A leucine stands out from the small alanines and threonines around it on a helix of the pyocin activator protein PrtN, the target of this antibody Fv.

Target sequence: MPRPARPASPAPDTPPSTTVTALLAQHGAAVVPLEAVRESLFAHLSRDVFKRRLLAGDFPLPVLRADDSQKAALGVHIDDLAAFIDARRAEAQKELAQIMR

Starting design: VH: EVQLQESGAELVRPGTSVKMSCKAAGYTFTDYLLGWVKQRPGHGLEWIGDIFPGYNIKNYNEKFKGKATLTADTSSSTAYMQLSSLTSEDSALYYCARLPYHSADKSAYWGQGTLVTVSA VL: DIVMTQSPASLSASVGETVTITCRASENVDDYLTWYQQKQGKSPQLLVYNADNLAEGVPSRFSGSGSGTQFSLKINSLQPEDFGSYYCQHSYRFPVTFGTGTKLEIK

Predicted starting complex, target first:
């Protein structure tokens, strides 16, 4: 059985990021269902709006299918969620630094 | 080097509680999940739950909800497990362990185990 | 819960033989499969992570394989220090569960 698609893993010697570990602790699984992602990070969007924008590529979050069948369960890998959160944190830190100048 | 040092053996009576400890050294305590595992002869290994001390997030195996309570003290890098309402089924060796939960985890670390004996 | 079933439950083998231990998951766990060795009176020690990667310091006579629901641990040319118990474990989702165990004894 082929492995599901996901982003390139970090080098084997790299410890998991704190964000990845927190997401695993929070969700209890390597792949998080779309509604759980929405509730956690996109609660301001309705289910339909979130799904439409996510599948349209409006967010840098790859969507995983459980298999190649028609409408398989959809989710997001915690590695991709962590990268998204960390990127948003980095932008917020830049903005804060400019304000405090 | 990573070390997990558990508290000593316990001989306790049914209906009481016991609290054991796991002191972590050699890594950043708040950055990793720390799990607890039960081992009895003939029953193999059972995951009780884990704690993520950095965010104080706890996960329990449903089988152990109400039995086990996990806490951590980040200032001393020490995790605790309390077992309540003890019965003979709770007599076991209890490990704390930093398990390989994530695909980038190349390592696992286990304490030496805390032996709990529940005897009337 | 994902049930992890190992076979055989026990086996006897001679030094120099090659043995294979299997682990079956009741549901897909991708490659989130770990193998441990536990010697009598000791804590478990990591052998294989991510189904087929040897942990640091593990001799190359050990190899892991499989993905999804079927996994194997192979030990080529058994040495005296290889006898003990072996466990698989998944970490695909909570609860984490361990295999039923395989005891490997000297014949």

That leucine is L24. Binder residues are marked HC (heavy chain) or LC (light chain), target residues carry no prefix, and numbering runs sequentially along each chain. At the start, the HC covers the helical stretch from V20 to A25, while the LC meets the G28 to A30 loop, H77, R3 and R6. Every structure and binding outcome here is a computed prediction, not a measurement. Each variant is built from and compared with the template, the best design so far.

## Variant 1: LC 92

Is LC Y92F likely to be harmful to binding?

Prediction: No, it is likely beneficial. The backbone hydrogen bond to A30 remains, and the ring, freed of its hydroxyl, now also rests against that alanine. A less polar side chain plausibly suits this small hydrophobic neighbor. The variant becomes the template.

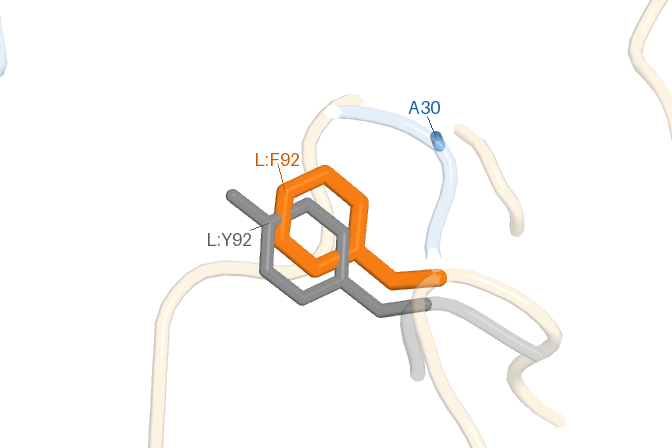
LC Y92F beside A30, with the old side chain in gray, the new one in orange and the target in blue. Dashes in these pictures mark polar contacts in a single prediction; the text goes by what most predictions agree on, which may be fewer bonds.

## Variant 2: HC 101

Could you tell me whether HC Y101F loses or gains affinity relative to the template?

Prediction: It is expected to lose a great deal. The tyrosine lies against L24, and with phenylalanine the complex cannot be modelled reliably. Only a hydroxyl is removed, and it has no hydrogen bond to the target, so the contacts leave the loss unexplained.

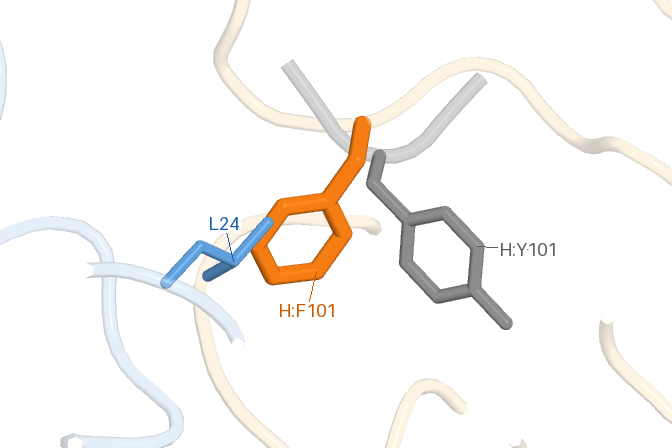
HC Y101F near L24, laid onto the template's pose.

## Variant 3: LC 32

Could you let me know whether LC Y32F is likely to hurt the interaction?

Prediction: Yes, it likely hurts. The tyrosine touches A30 and hydrogen-bonds to H77. Phenylalanine cannot make that bond, which may account for the loss, although the variant's placement on the target is uncertain.

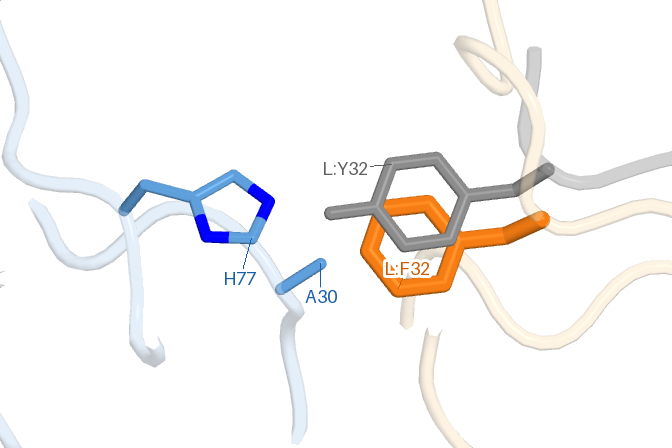
LC Y32F with target residues A30 and H77.

## Variant 4: HC 101

Does HC Y101D strengthen binding to the target?

Prediction: No, modelled binding gets much weaker, and no dependable pose emerges. Aspartate replaces the ring beside L24 with a short, charged group, probably a poor partner for leucine.

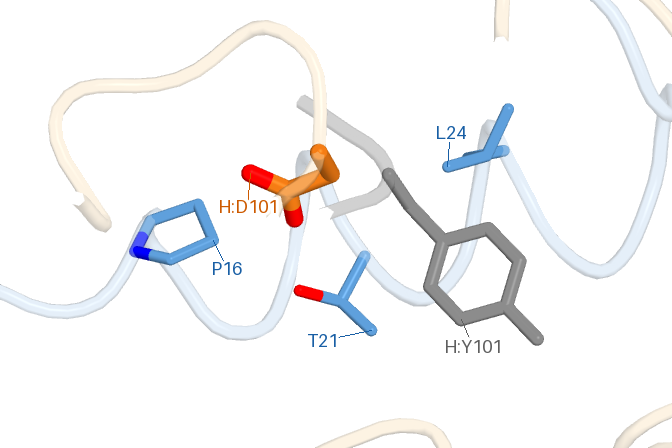
HC Y101D overlaid on the template's pose, with P16, T21 and L24.

## Variant 5: HC 32 and LC 94

Is HC Y32L + LC F94K likely to harm binding?

Prediction: Yes, it is likely very harmful. In the template, HC Y32 sits against P15 and P16, while LC F94 contacts G28 and shares a backbone hydrogen bond with it. The variant's own contacts are uncertain. Losing either ring could cost nonpolar packing, but the two effects cannot be separated.

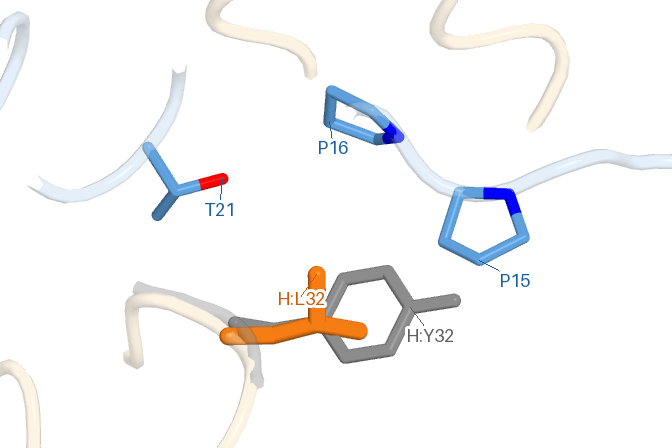
HC Y32L placed on the template's pose, near P15, P16 and T21.

## Variant 6: LC 32

Does LC Y32D lose or gain affinity relative to the template?

Prediction: Its computed affinity falls sharply, and the model settles on no clear arrangement. Aspartate lacks the ring that meets A30 and is probably too short to reach H77 as tyrosine does.

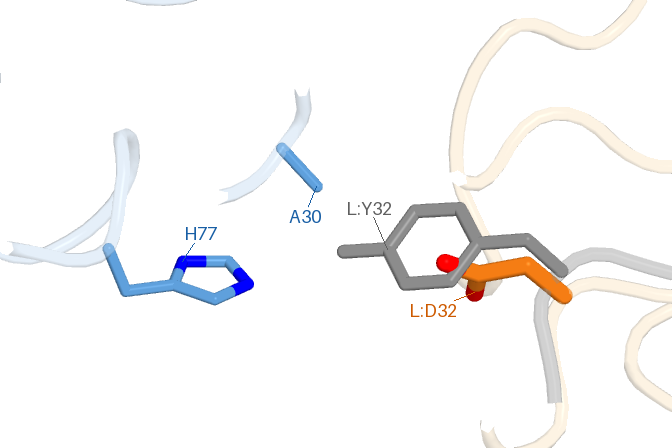
LC Y32D laid onto the template's pose, with A30 and H77.

## Variant 7: HC 33 and 52

Would you expect HC L33I + HC F52Y to hurt the interaction?

Prediction: No, it probably stays about the same. HC I33 keeps the leucine's contacts with T21 and L24 and adds A25, while HC Y52 covers T21, A22 and A25 as before. Elsewhere, HC D31 picks up P15 and HC Y55 picks up T18, but HC A104 leaves P16. These conservative mutations seem to rearrange packing without improving it, and the template is unchanged.

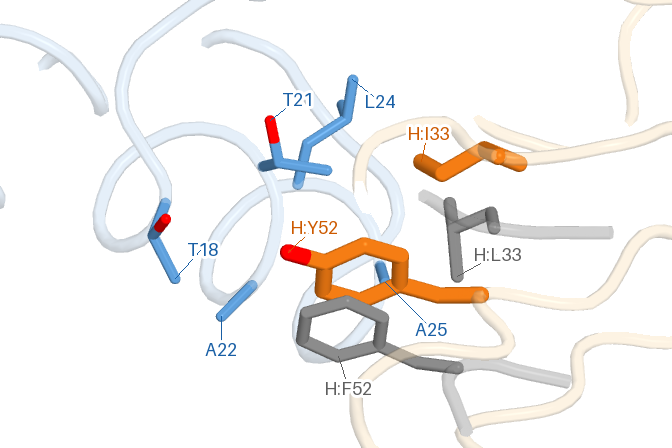
HC L33I + HC F52Y with T18, T21, A22, L24 and A25.

## Variant 8: HC 33

Does HC L33H strengthen binding?

Prediction: No, binding is predicted to be far weaker. The leucine nestles against T21 and L24, whereas the histidine variant has no trustworthy pose. A rigid, polar ring may fit poorly where an aliphatic side chain meets the helix.

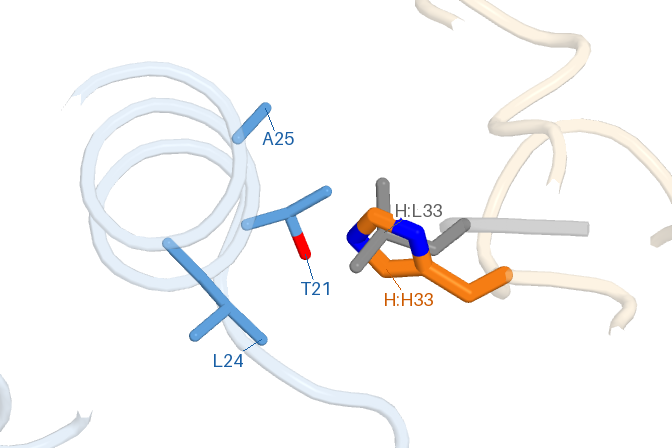
HC L33H beside T21, L24 and A25.

## Variant 9: HC 57 and LC 32

Is HC I57V + LC Y32W likely to be harmful?

Prediction: Yes, likely severely so, and the binder cannot be placed with confidence. Valine shortens the side chain touching A25, while tryptophan adds bulk at A30 and removes the hydroxyl that bonds to H77. The earlier results at LC 32 make tryptophan a suspect, but neither mutation is tested alone.

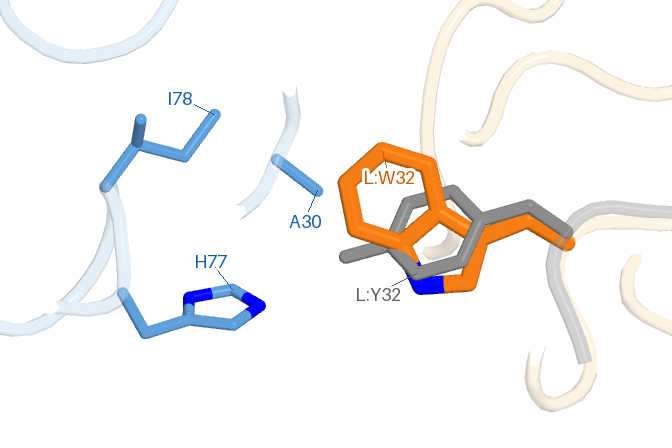
LC Y32W overlaid on the template's pose, with A30, H77 and I78.

## Variant 10: HC 31 and 103

Could you tell me whether HC D31N + HC S103R loses or gains affinity?

Prediction: It gains predicted affinity. HC D31 only grazes T18 and T21, whereas the asparagine settles against T18. HC S103 scarcely reaches D79, but the longer arginine forms a salt bridge with it, hydrogen-bonds to H77 and lies along R6 and P7, despite the like charge on R6.

LC F94 also gains L24, while HC Y32 loses P15 and HC D105 loses P16. The arginine's new bonds are an appealing explanation, but the result belongs to the pair. Both mutations enter the template.

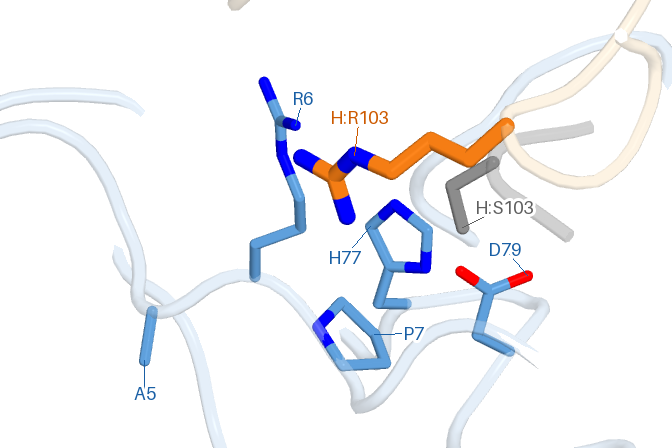
HC S103R among A5, R6, P7, H77 and D79.

## Variant 11: HC 52

Could you let me know whether HC F52L is likely to hurt the interaction?

Prediction: No, it probably changes little. Leucine covers T21, A22 and A25 just as phenylalanine does, suggesting that this patch needs no aromatic ring. HC D105 regains P16, while HC Y32 loses P16, HC L33 loses T21 and LC F94 loses L24. The template keeps its phenylalanine.

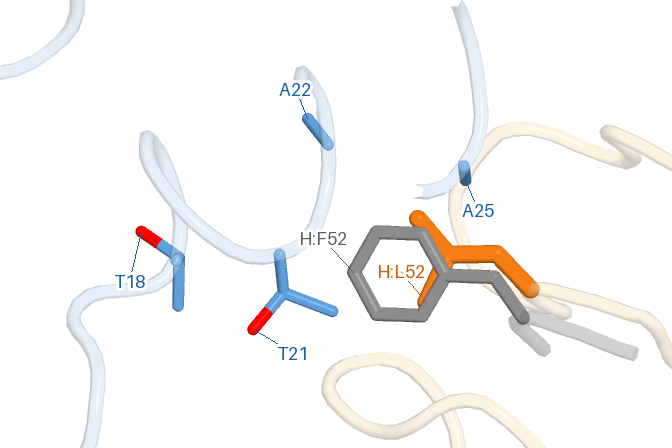
HC F52L with T18, T21, A22 and A25.

## Variant 12: HC 102

Does HC H102T strengthen binding to the target?

Prediction: Yes, it strengthens modelled binding. In the current template, the histidine touches V20 and hydrogen-bonds to T21. Threonine gives up that bond but contacts both V20 and L24, so its compact, branched shape may fit this hydrophobic face better. LC Y32 also gains packing against H77, while HC L33 loses L24. The mutation is carried forward.

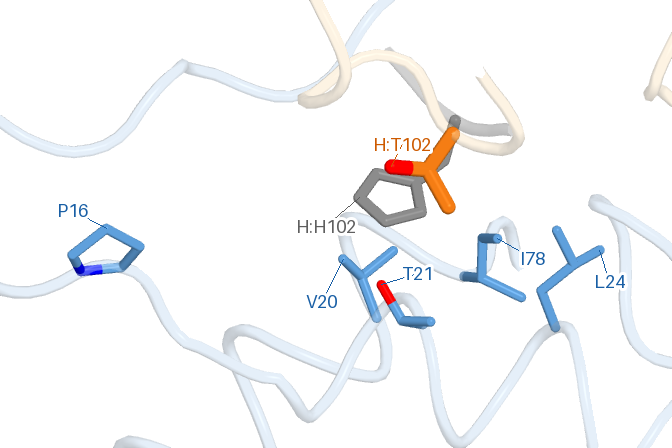
HC H102T with P16, V20, T21, L24 and I78.

## Variant 13: HC 101

Is HC Y101F likely to be harmful in this updated template?

Prediction: Yes, it is likely harmful, though less drastically than before. This time the phenylalanine is seen against L24, just like the tyrosine. The hydroxyl again appears to matter, for a reason the target contacts do not reveal.

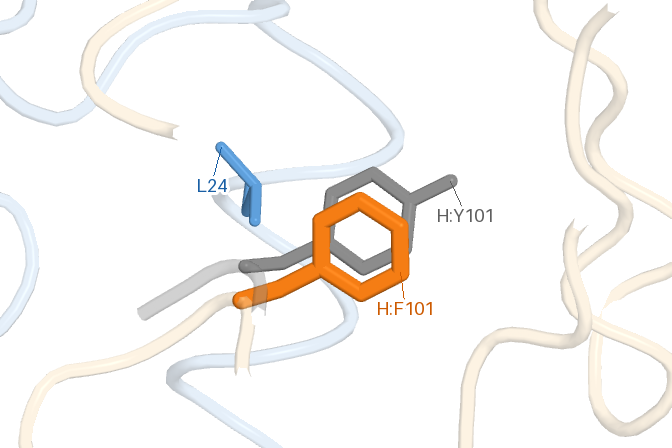
HC Y101F beside L24.

## Variant 14: LC 94

Does LC F94I lose or gain affinity relative to the template?

Prediction: It loses heavily in computed affinity. Isoleucine preserves both the packing and the backbone hydrogen bond at G28, but no longer reaches L24. The ring's size and shape may be important. The missing L24 contact is unlikely to be the whole story, since it also disappears with HC F52L at little cost.

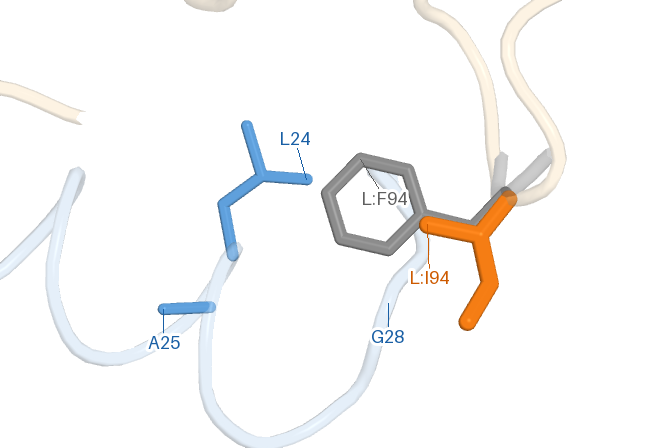
LC F94I with L24, A25 and G28.

## Variant 15: HC 101 and LC 91

Would you expect HC Y101F + LC S91L to hurt the interaction?

Prediction: Yes, it likely hurts badly. HC F101 still meets L24, but where LC S91 brushes that residue, the leucine finds no stable target contact. HC L33 gains L24 and HC A104 gains P16, without making up the loss. Because HC Y101F alone costs less in the same template, LC S91L seems to add damage, perhaps by crowding neighboring loops.

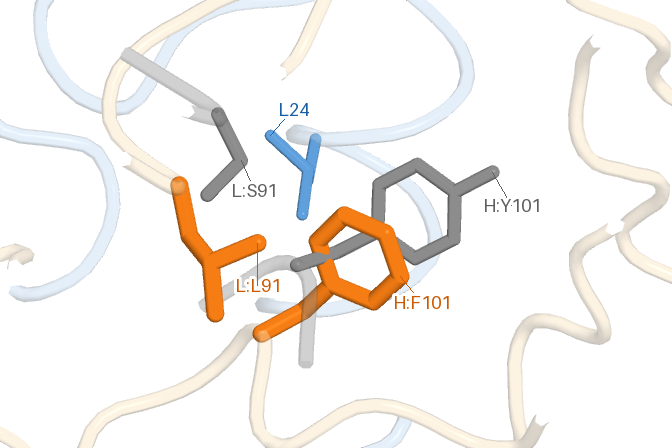
HC Y101F + LC S91L around L24.

## What the target wants

The best design overall is variant 12, which carries LC Y92F + HC D31N + HC S103R + HC H102T. It is predicted to bind far better than the start, with a confidently modelled interface.

Final design: VH: EVQLQESGAELVRPGTSVKMSCKAAGYTFTNYLLGWVKQRPGHGLEWIGDIFPGYNIKNYNEKFKGKATLTADTSSSTAYMQLSSLTSEDSALYYCARLPYTRADKSAYWGQGTLVTVSA VL: DIVMTQSPASLSASVGETVTITCRASENVDDYLTWYQQKQGKSPQLLVYNADNLAEGVPSRFSGSGSGTQFSLKINSLQPEDFGSYYCQHSFRFPVTFGTGTKLEIK

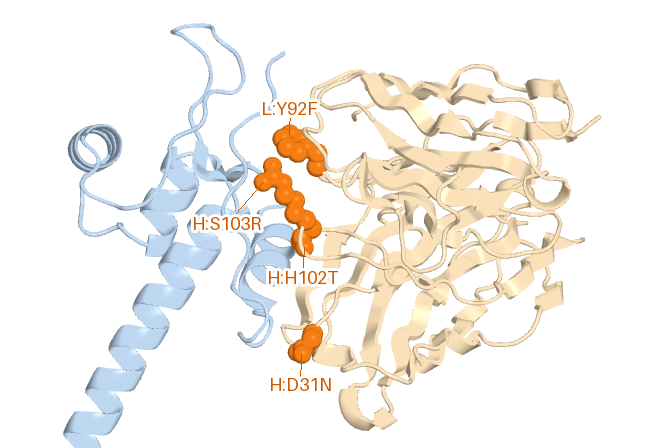
The whole final complex, with the target in pale blue, the binder in pale orange and side chains that differ from the start as orange spheres.

Along the helix, the predictions favor close, mostly nonpolar packing. L24 is surrounded by tyrosine at HC 101, compact threonine at HC 102 and phenylalanine at LC 94. Beside them, HC 33 suits an aliphatic side chain, and HC 52 accepts phenylalanine, leucine or, alongside HC L33I, tyrosine. HC Y55, HC I57 and HC N59 complete the contacts with A22 and A25.

At the target's loop, the favored design has backbone hydrogen bonds from LC 92 to A30 and from LC 94 to G28, with phenylalanine at both positions. The polar residues get matching partners: LC Y32 bonds to H77, LC D31 pairs with R3 and R6, and HC R103, favored together with HC N31, pairs with D79.

The predictions argue against removing the hydroxyl or introducing aspartate at HC 101 or LC 32, and against histidine at HC 33, isoleucine at LC 94 and probably bulk at LC 91. Each tyrosine needs judging in its own setting, since the same change to phenylalanine is favored at LC 92 and disfavored at LC 32 and HC 101.